# Editing a nanobody against a Marinifilaceae DUF4412 protein

The target is a DUF4412 domain-containing protein from Marinifilaceae: MKQGLSIILILLLVTGCKLKSETDNKINEGIITYDVSYFTSEKDNPIIALLPNKVELRFKDNNICLISEGYLGFFSTKFISRYENKSSNILLKVLSNKLNYEFPKDEVAFVYSQLPPTKIEYQDSTKHIAGYECKQATIYLDDQSKTKVDVFYTIDIGLKDPNRNTPLYGIPGVLMEFETTMNQVKTKFTAQSVNLISVSEEDFNIPEEYVLSDLKTLKKYIVDFN

The starting nanobody, numbered sequentially along its chain, is: QVQLQESGGGLVQAGGSLRLSCAASGRTFSDYTMGWFRQAPGKEREFVAAIVYGGVATYDADSVKGRFAISRDNAKNTVYLQMNSLKPEDTAVYYCAAQEGVRDPLSPDSYDYWGQGTQVTVSS

Predicted starting complex, target first:
């Protein structure tokens, strides 16, 4: 009687664990690599040669780390956004200077030169990008012309609020092809690969050598394009 | 831990207007994307409109474009649906819904909190 009861209990526990493990697996970490291109050529503005042509988005448990480097690593920017506490930071390295700016909650990152759109329209068409089916959205920019721009995003990478702290925060999936204006340079991002590999928790931590700074100080190191 | 309560439904003649309200209680309202859905008898719940947290960007279903407008007042923890030029096919129970942040605001499955609904009936 007691031995039969114990066997039944053990079997129920094992079965429950297996079913939970198999059904609860989901994409929760990985690296997206973007190609970056600029609408202004190096011939018209030589500083374009120093700007990054690739950007990495690393994600884990809805945390996001966006990494870009230029000119042999003398310029680097790392955007960190932790989902649970809604905290966000920009880490800027310019030569030997390493600065950390903490964003107020819900603030769009200052590197963006465009306002969030006033309206978003879902489109029926789809496109495959980097092995993912992507949906199309049309955004209406907050300008006098109500300029329309198309973006492509996937819901198959299950990040919550994936575009937070960007002008495109209203897009309900991971952006795979989009345009934005950063430091007044019109820029296009296209996902080249999604690699579903382990991501270190350290990618979402602020290294000790990055000094907490205010926005005014950080902006002294940002190159203006005119 | 967010509770939603709709109000403002009723009977209205075709061509008329109605304004729905949804009062939210609980956690920080400004962190939520708010949506309106509707369900007619025998049909699946269908998307009507959504307004993203922060209050700037909106989504509208094609069937209501130009007639319905979603808005929010974060100080009053309230989202509104202004419905103009109402048609008999707009007759349904209208539901308010909330999701933290934004994830597929057109899909009912992405919303974690729902109100009880308010009936809107549009007569010929």
């Amino acid at each position: 009687m007691k031995q039969g009861l114990s066997i039944i209990l053990i079997l129920l526990l094992v079965t429950g664990c297996k079913l939970k493990s198999e059904t609860d697996n989901k994409i929760n970490e990985g690296i997206i690599t973007y190609d970056v291109s600029y609408f202004t050529s190096e011939k018209d503005n030589p500083i374009i040669a120093l700007l990054p042509n690739k950007v990495e988005l690393r994600f884990k448990d809805n945390n996001i780390c966006l990494i870009s480097e230029g000119y042999l690593g003398f310029f680097s920017t790392k955007f960190i956004s932790r989902y649970e506490n809604k905290s966000s930071n920009i880490l800027l390295k310019v030569l030997s200077n390493k600065l950390n700016y903490e964003f107020p909650k819900d603030e769009v990152a200052f590197v963006y030169s465009q306002l969030p759109p006033t309206k978003i329209e879902y489109q029926d068409s789809t496109k495959h990008i980097a092995g993912y089916e992507c949906k199309q959205a049309t955004i209406y920019l907050d300008d006098q012309s109500k300029t329309k721009v198309d973006v492509f995003y996937t819901i198959d990478i299950g990040l919550k609020d994936p575009n937070r702290n960007t002008p495109l925060y209203g897009i309900p999936g991971v952006l795979m092809e989009f345009e934005t204006t950063m430091n007044q340079v019109k820029t296009k991002f296209t996902a080249q690969s999604v690699n579903l590999i382990s991501v270190s928790e350290e990618d979402f931590n602020i290294p000790e050598e990055y000094v907490l700074s205010d926005l005014k100080t950080l902006k002294k190191y940002i190159v203006d394009f005119n | 831990q967010v509770q939603l309560q709709e109000s403002g439904g009723g009977l209205v003649q075709a061509g008329g207007s109605l304004r729905l309200s949804c009062a939210a209680s609980g956690r920080t309202f400004s962190d939520y994307t708010m949506g309106w859905f509707r369900q007619a008898p025998g049909k699946e719940r269908e998307f009507v409109a959504a307004i993203v947290y922060g209050g700037v960007a909106t989504y509208d279903a094609d069937s209501v474009k130009g007639r319905f407008a979603i808005s929010r007042d974060n100080a009053k923890n309230t989202v509104y649906l202004q419905m103009n030029s109402l048609k008999p096919e707009d007759t349904a129970v209208y539901y308010c819904a909330a999701q933290e942040g934004v994830r597929d605001p057109l899909s009912p499955d992405s919303y974690d909190y729902w109100g009880q609904g308010t009936q809107v009936t549009v007569s010929s």

All structures and binding outcomes here are model predictions, and experiments might show otherwise.

## Round 1: Val102Ile + Asp104Glu

Val102Ile + Asp104Glu, both in CDR3, gives a far better predicted binder and becomes the running best. Asp104 only grazes the target, whereas the longer Glu104 forms a salt bridge with target Lys135 and rests against Ile155. Ile102 keeps valine's packing with target Gly170 and Pro172 but loses a backbone hydrogen bond to Asp161. Binder Thr58 gains one to target Thr118. Glutamate's reach plausibly helps, though neither edit is tested alone.

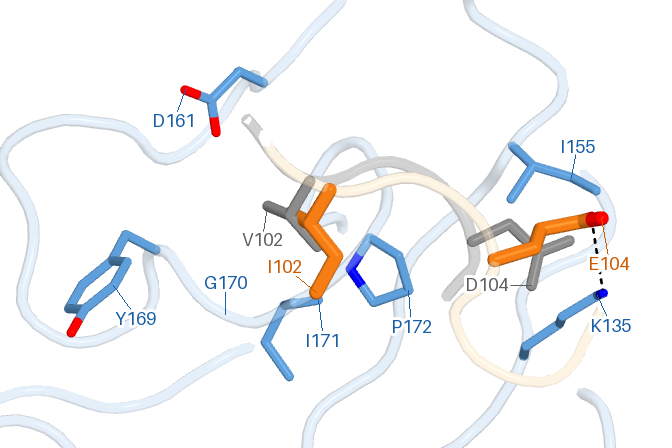
Val102Ile + Asp104Glu near target Lys135, Ile155, Gly170 and Pro172, with old side chains gray, new ones orange and target residues blue. In every panel, a dashed line is a polar contact in that particular model; some don't hold up in repeat predictions, and the text doesn't count them.

## Round 2: Ala57Trp + Ile102Met

With Ala57Trp + Ile102Met, in CDR2 and CDR3, predicted affinity decreases. Tryptophan extends alanine's contact with target Ile120 to Pro117 and Leu168 through Ile171, while Met102 keeps its packing and restores the bond to target Asp161. However, binder Thr58 loses its backbone bonds to target Thr118 and Ile120, and framework Lys65 loses its salt bridge with target Glu121. Extra packing apparently cannot compensate for loosening this strand pairing.

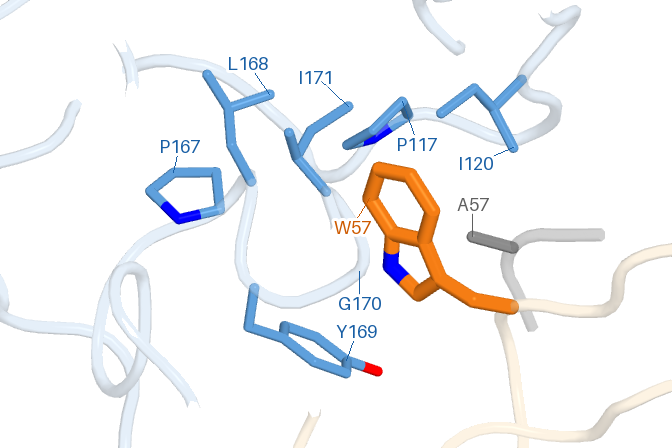
Ala57Trp with target Pro117, Ile120, Leu168 and Tyr169.

## Round 3: Ala57Lys

Ala57Lys alone is far inferior to the running best by the score. Alanine sits against target Ile120, but the lysine variant cannot be placed reliably on the target. A long, charged side chain may fit poorly beside that nonpolar residue and the positive target Lys119.

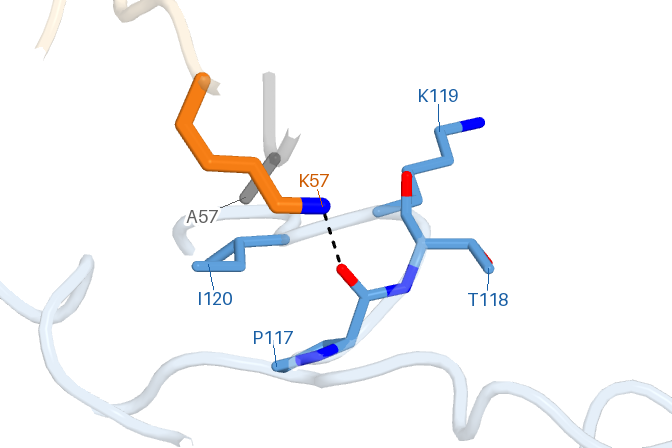
Ala57Lys with target Pro117, Thr118, Lys119 and Ile120.

## Round 4: Thr58Met + Tyr59Ile

The CDR2 pair Thr58Met + Tyr59Ile makes a much poorer predicted binder, with no dependable bound structure. In the running best, Thr58 pairs with the target strand, while Tyr59 lies against target Ile120 and hydrogen-bonds to the Gly170 backbone. Isoleucine lacks the hydroxyl for that bond, but either edit could be responsible.

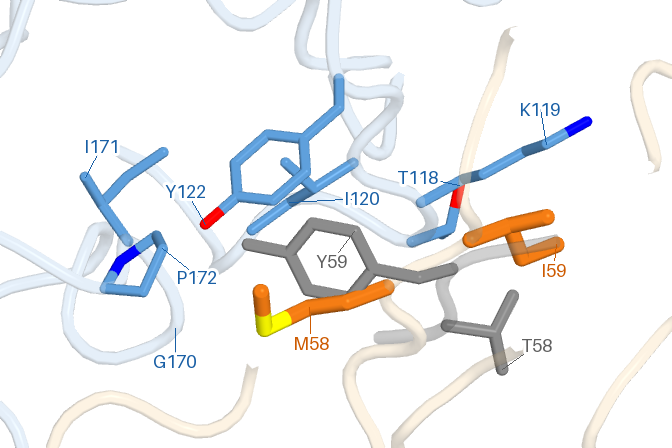
Thr58Met + Tyr59Ile with target Thr118, Ile120, Tyr122 and Gly170.

## Round 5: Thr58Ser + Arg103Leu

After Thr58Ser + Arg103Leu, predicted affinity decreases sharply, and the binder's placement is uncertain. Serine can make the same backbone bonds as threonine but favors an extended strand less. Arg103, in CDR3, only brushes target Pro172, so its contacts offer little explanation.

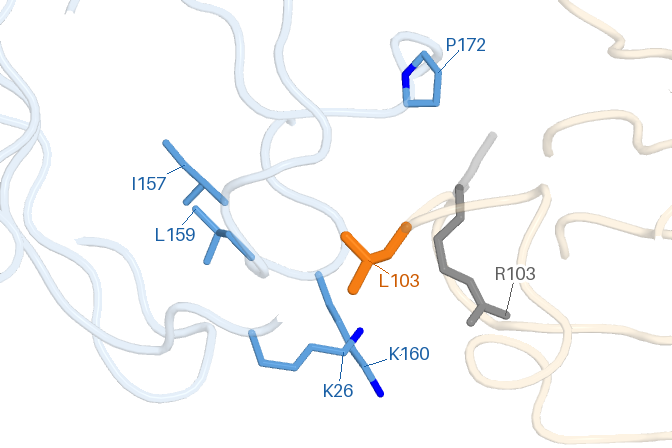
Arg103Leu with target Lys26, Ile157, Leu159 and Pro172.

## Round 6: Gly54Ala + Pro105Ile

Gly54Ala + Pro105Ile is far inferior by the score and yields no trustworthy complex. In the running best, Gly54 in CDR2 hardly meets target Tyr169, while Pro105 nestles against target Pro172. Removing proline may cost CDR3 both packing and rigidity, although the alanine could also matter.

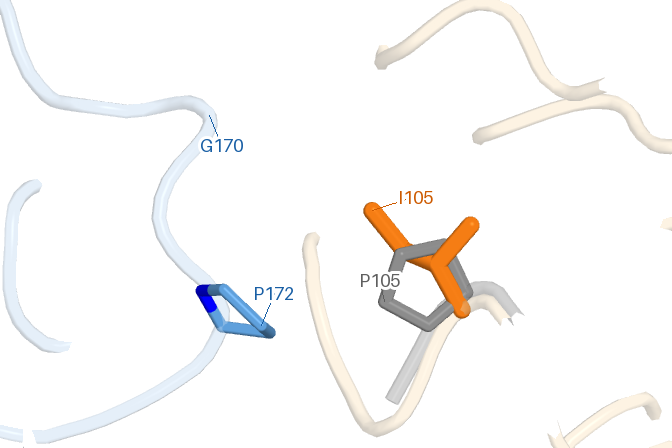
Pro105Ile, laid onto the earlier design's pose, with target Gly170 and Pro172.

## Round 7: Asp31Phe + Thr58Ile

Asp31Phe + Thr58Ile produces a much poorer predicted binder. In CDR1, phenylalanine removes a like-charge approach to target Asp106 but also a salt bridge with Lys105. Ile58 touches target Tyr122 instead of pairing with the strand. CDR2 seems to shift: Ala57 and Tyr59 leave target Ile120, Val56 moves onto it, and Tyr59 loses its bond to target Gly170. Side-chain edits can thus disturb backbone contacts.

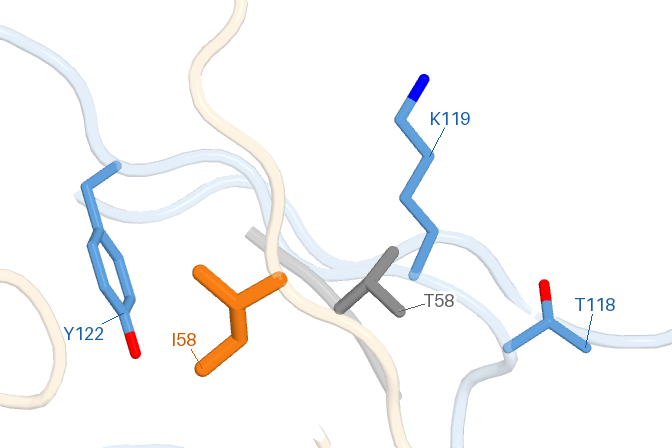
Thr58Ile with target Thr118, Lys119 and Tyr122.

## Round 8: Glu100Tyr + Ile102Leu

With Glu100Tyr + Ile102Leu in CDR3, predicted affinity decreases greatly. Tyr100 trades a salt bridge with target Lys86 for contact with Tyr83 and a hydrogen bond to the Glu84 backbone. Leu102 stays against target Gly170 and Pro172 and adds Ile171, but binder Thr58 loses its strand pairing. The losses probably outweigh the new contacts.

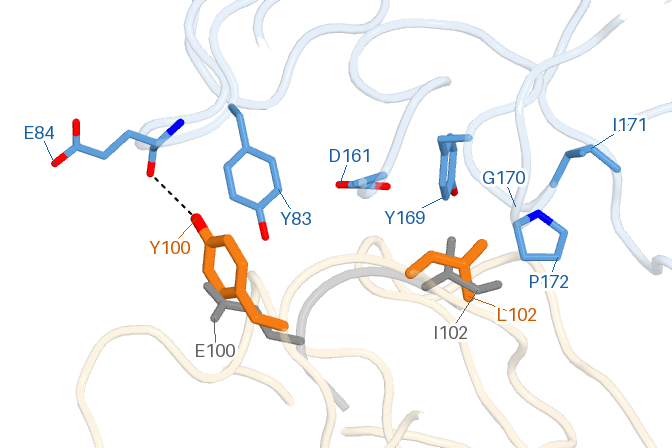
Glu100Tyr + Ile102Leu with target Tyr83, Glu84, Gly170 and Pro172.

## Round 9: Ile102Asp

By itself, Ile102Asp makes a far poorer predicted binder, leaving the round 1 design as the running best. No reliable arrangement emerges. Isoleucine covers target Gly170 and Pro172, and burying a carboxylate there would likely strip away its water without supplying a positive partner.

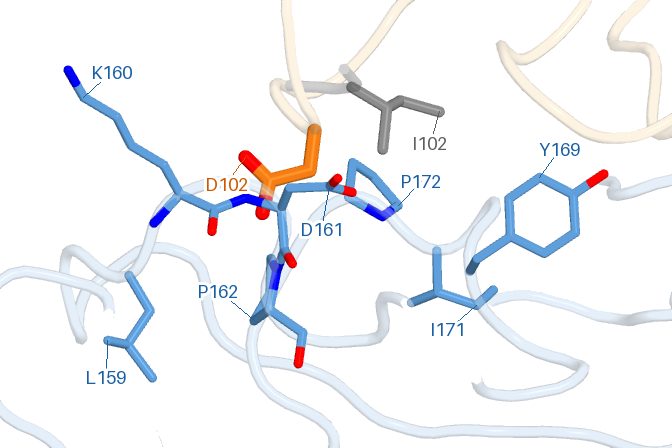
Ile102Asp, laid onto the earlier design's pose, with target Asp161, Tyr169 and Pro172.

## Round 10: Val56Gly + Leu106Ala

Val56Gly + Leu106Ala is superior by the score, and both edits carry forward. In CDR3, Ala106 retains leucine's packing against target Tyr122 and adds a hydrogen bond to it through its own backbone. Position 56 in CDR2 makes only glancing contact before and after, yet binder Ala57 now also meets target Thr118 and Lys119, and binder Tyr59 reaches Tyr122. Together, the smaller residues may let the loops settle closer.

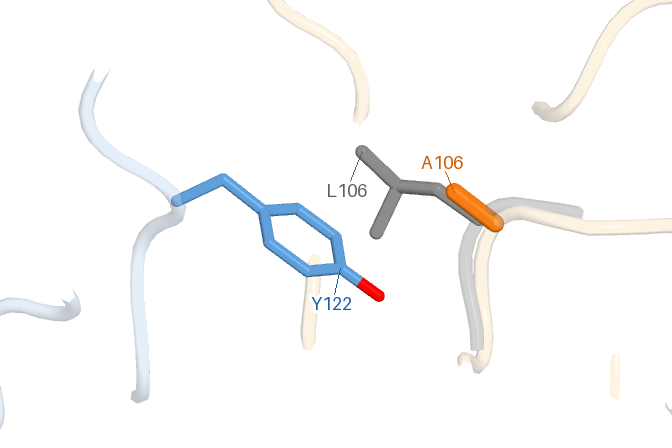
Leu106Ala with target Tyr122.

## Round 11: Arg103Phe

Arg103Phe decreases predicted affinity steeply. Where arginine skims target Pro172, phenylalanine presses against Lys26, Ile155 and Gly173, and its CDR3 neighbors gain backbone bonds. Meanwhile, binder Thr58 loses its strand pairing and binder Asp31 its salt bridge. The new CDR3 contacts may pull the rest of the nanobody out of position.

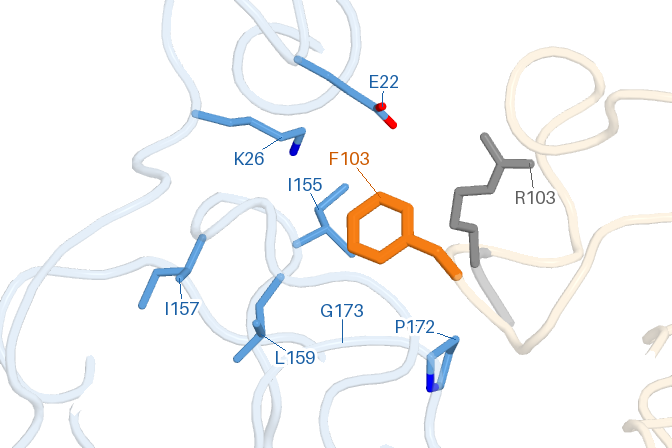
Arg103Phe with target Lys26, Ile155, Pro172 and Gly173.

## Round 12: Gly54Arg

Gly54Arg gives a better predicted binder and joins the running best. Glycine has no consistent target contact here, whereas arginine reaches from CDR2 to hydrogen-bond with the backbones of target Asp106 and Arg164 and lies along Glu107 and Tyr169. Its length and hydrogen-bond donors appear to suit these loops. The gain comes despite loss of binder Asp31's salt bridge with target Lys105, suggesting that bridge is dispensable.

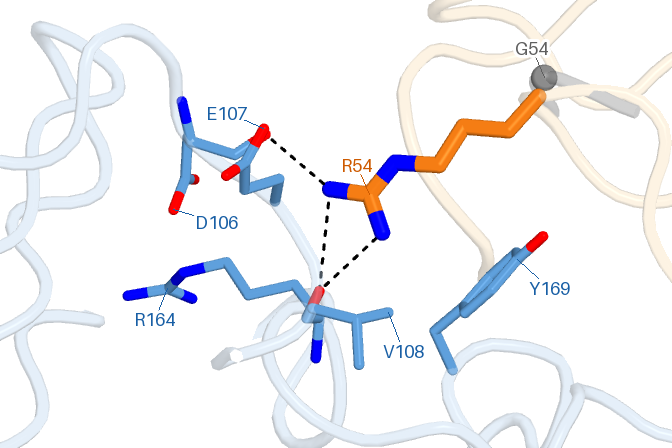
Gly54Arg with target Asp106, Glu107, Arg164 and Tyr169.

## Round 13: Ile102Asn + Glu104Asp

Ile102Asn + Glu104Asp is far inferior by the score. Asn102 exchanges nonpolar packing for a hydrogen bond to the target Gly170 backbone. Asp104 keeps the hydrogen bond that Glu104 now makes with target Tyr122 but loses Lys135 and Ile155, presumably because it is shorter. Binder Glu100's salt bridge and binder Ala106's hydrogen bond also disappear. The two edits' effects cannot be separated.

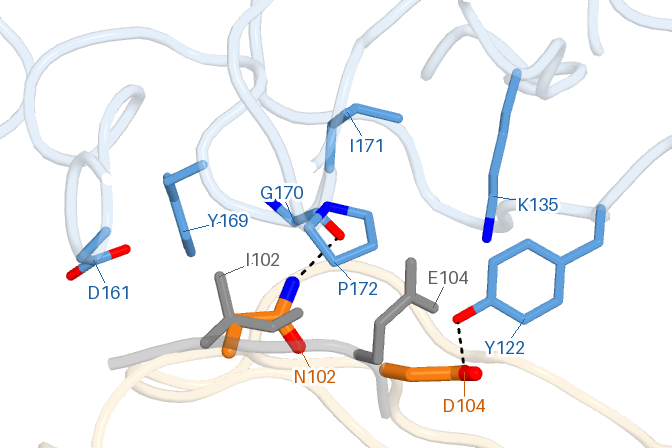
Ile102Asn + Glu104Asp with target Tyr122, Lys135, Gly170 and Pro172.

## Round 14: Ala57Thr + Ile102Asn

Ala57Thr + Ile102Asn results in a much poorer predicted binder with no credible placement, so neither edit is kept. Ala57 fits against target Pro117 through Ile120, where branched threonine may be crowded. Asparagine again puts a polar group where isoleucine covers target Gly170 and Pro172. Either could contribute.

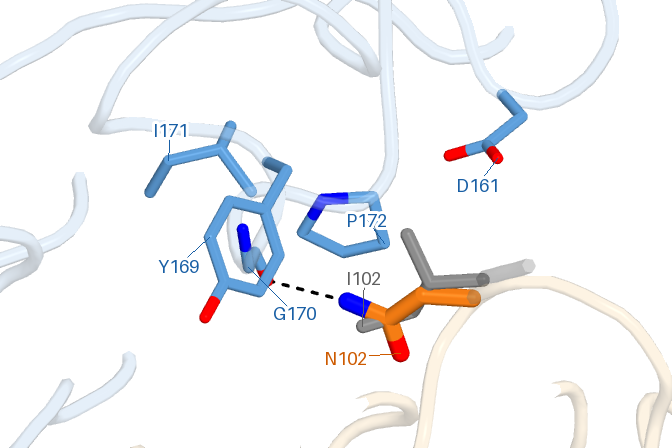
Ile102Asn with target Asp161, Gly170 and Pro172.

## What this target wants from a binder

The best design overall comes from round 12 and carries Gly54Arg + Val56Gly + Val102Ile + Asp104Glu + Leu106Ala. It is a far better predicted binder than the start, with a confidently modelled interface.

Its sequence is: QVQLQESGGGLVQAGGSLRLSCAASGRTFSDYTMGWFRQAPGKEREFVAAIVYRGGATYDADSVKGRFAISRDNAKNTVYLQMNSLKPEDTAVYYCAAQEGIREPASPDSYDYWGQGTQVTVSS

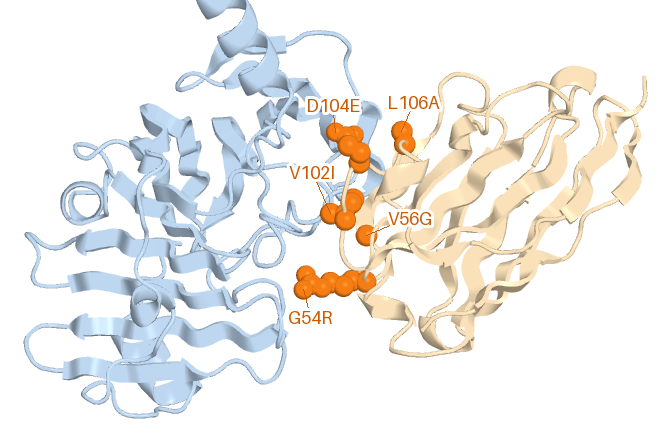
The final complex, with the target pale blue, the binder pale orange and side chains that differ from the start as orange spheres.

The predictions favor a CDR2 that pairs with target Thr118 and Ile120 through the backbone of Thr58, flanked by small Ala57 and aromatic, hydrogen-bonding Tyr59. Binder Val52, Tyr53 and Arg54 gather around target Tyr169, with the long arginine also reaching nearby backbone groups.

In CDR3, they favor nonpolar Ile102 and Pro105 against target Pro172, and small Ala106 beside target Tyr122, tested only together with Gly56. Glutamates at binder positions 100 and 104 meet target Lys86 and Lys135, while framework Asp60 and Lys65 pair with target Lys119 and Glu121.

The predictions argue most directly against lysine at binder position 57, aspartate at 102 and phenylalanine at 103, each tested alone. More broadly, they disfavor gaining contacts at the expense of Thr58's strand pairing: every variant seen to lose it is a poorer predicted binder.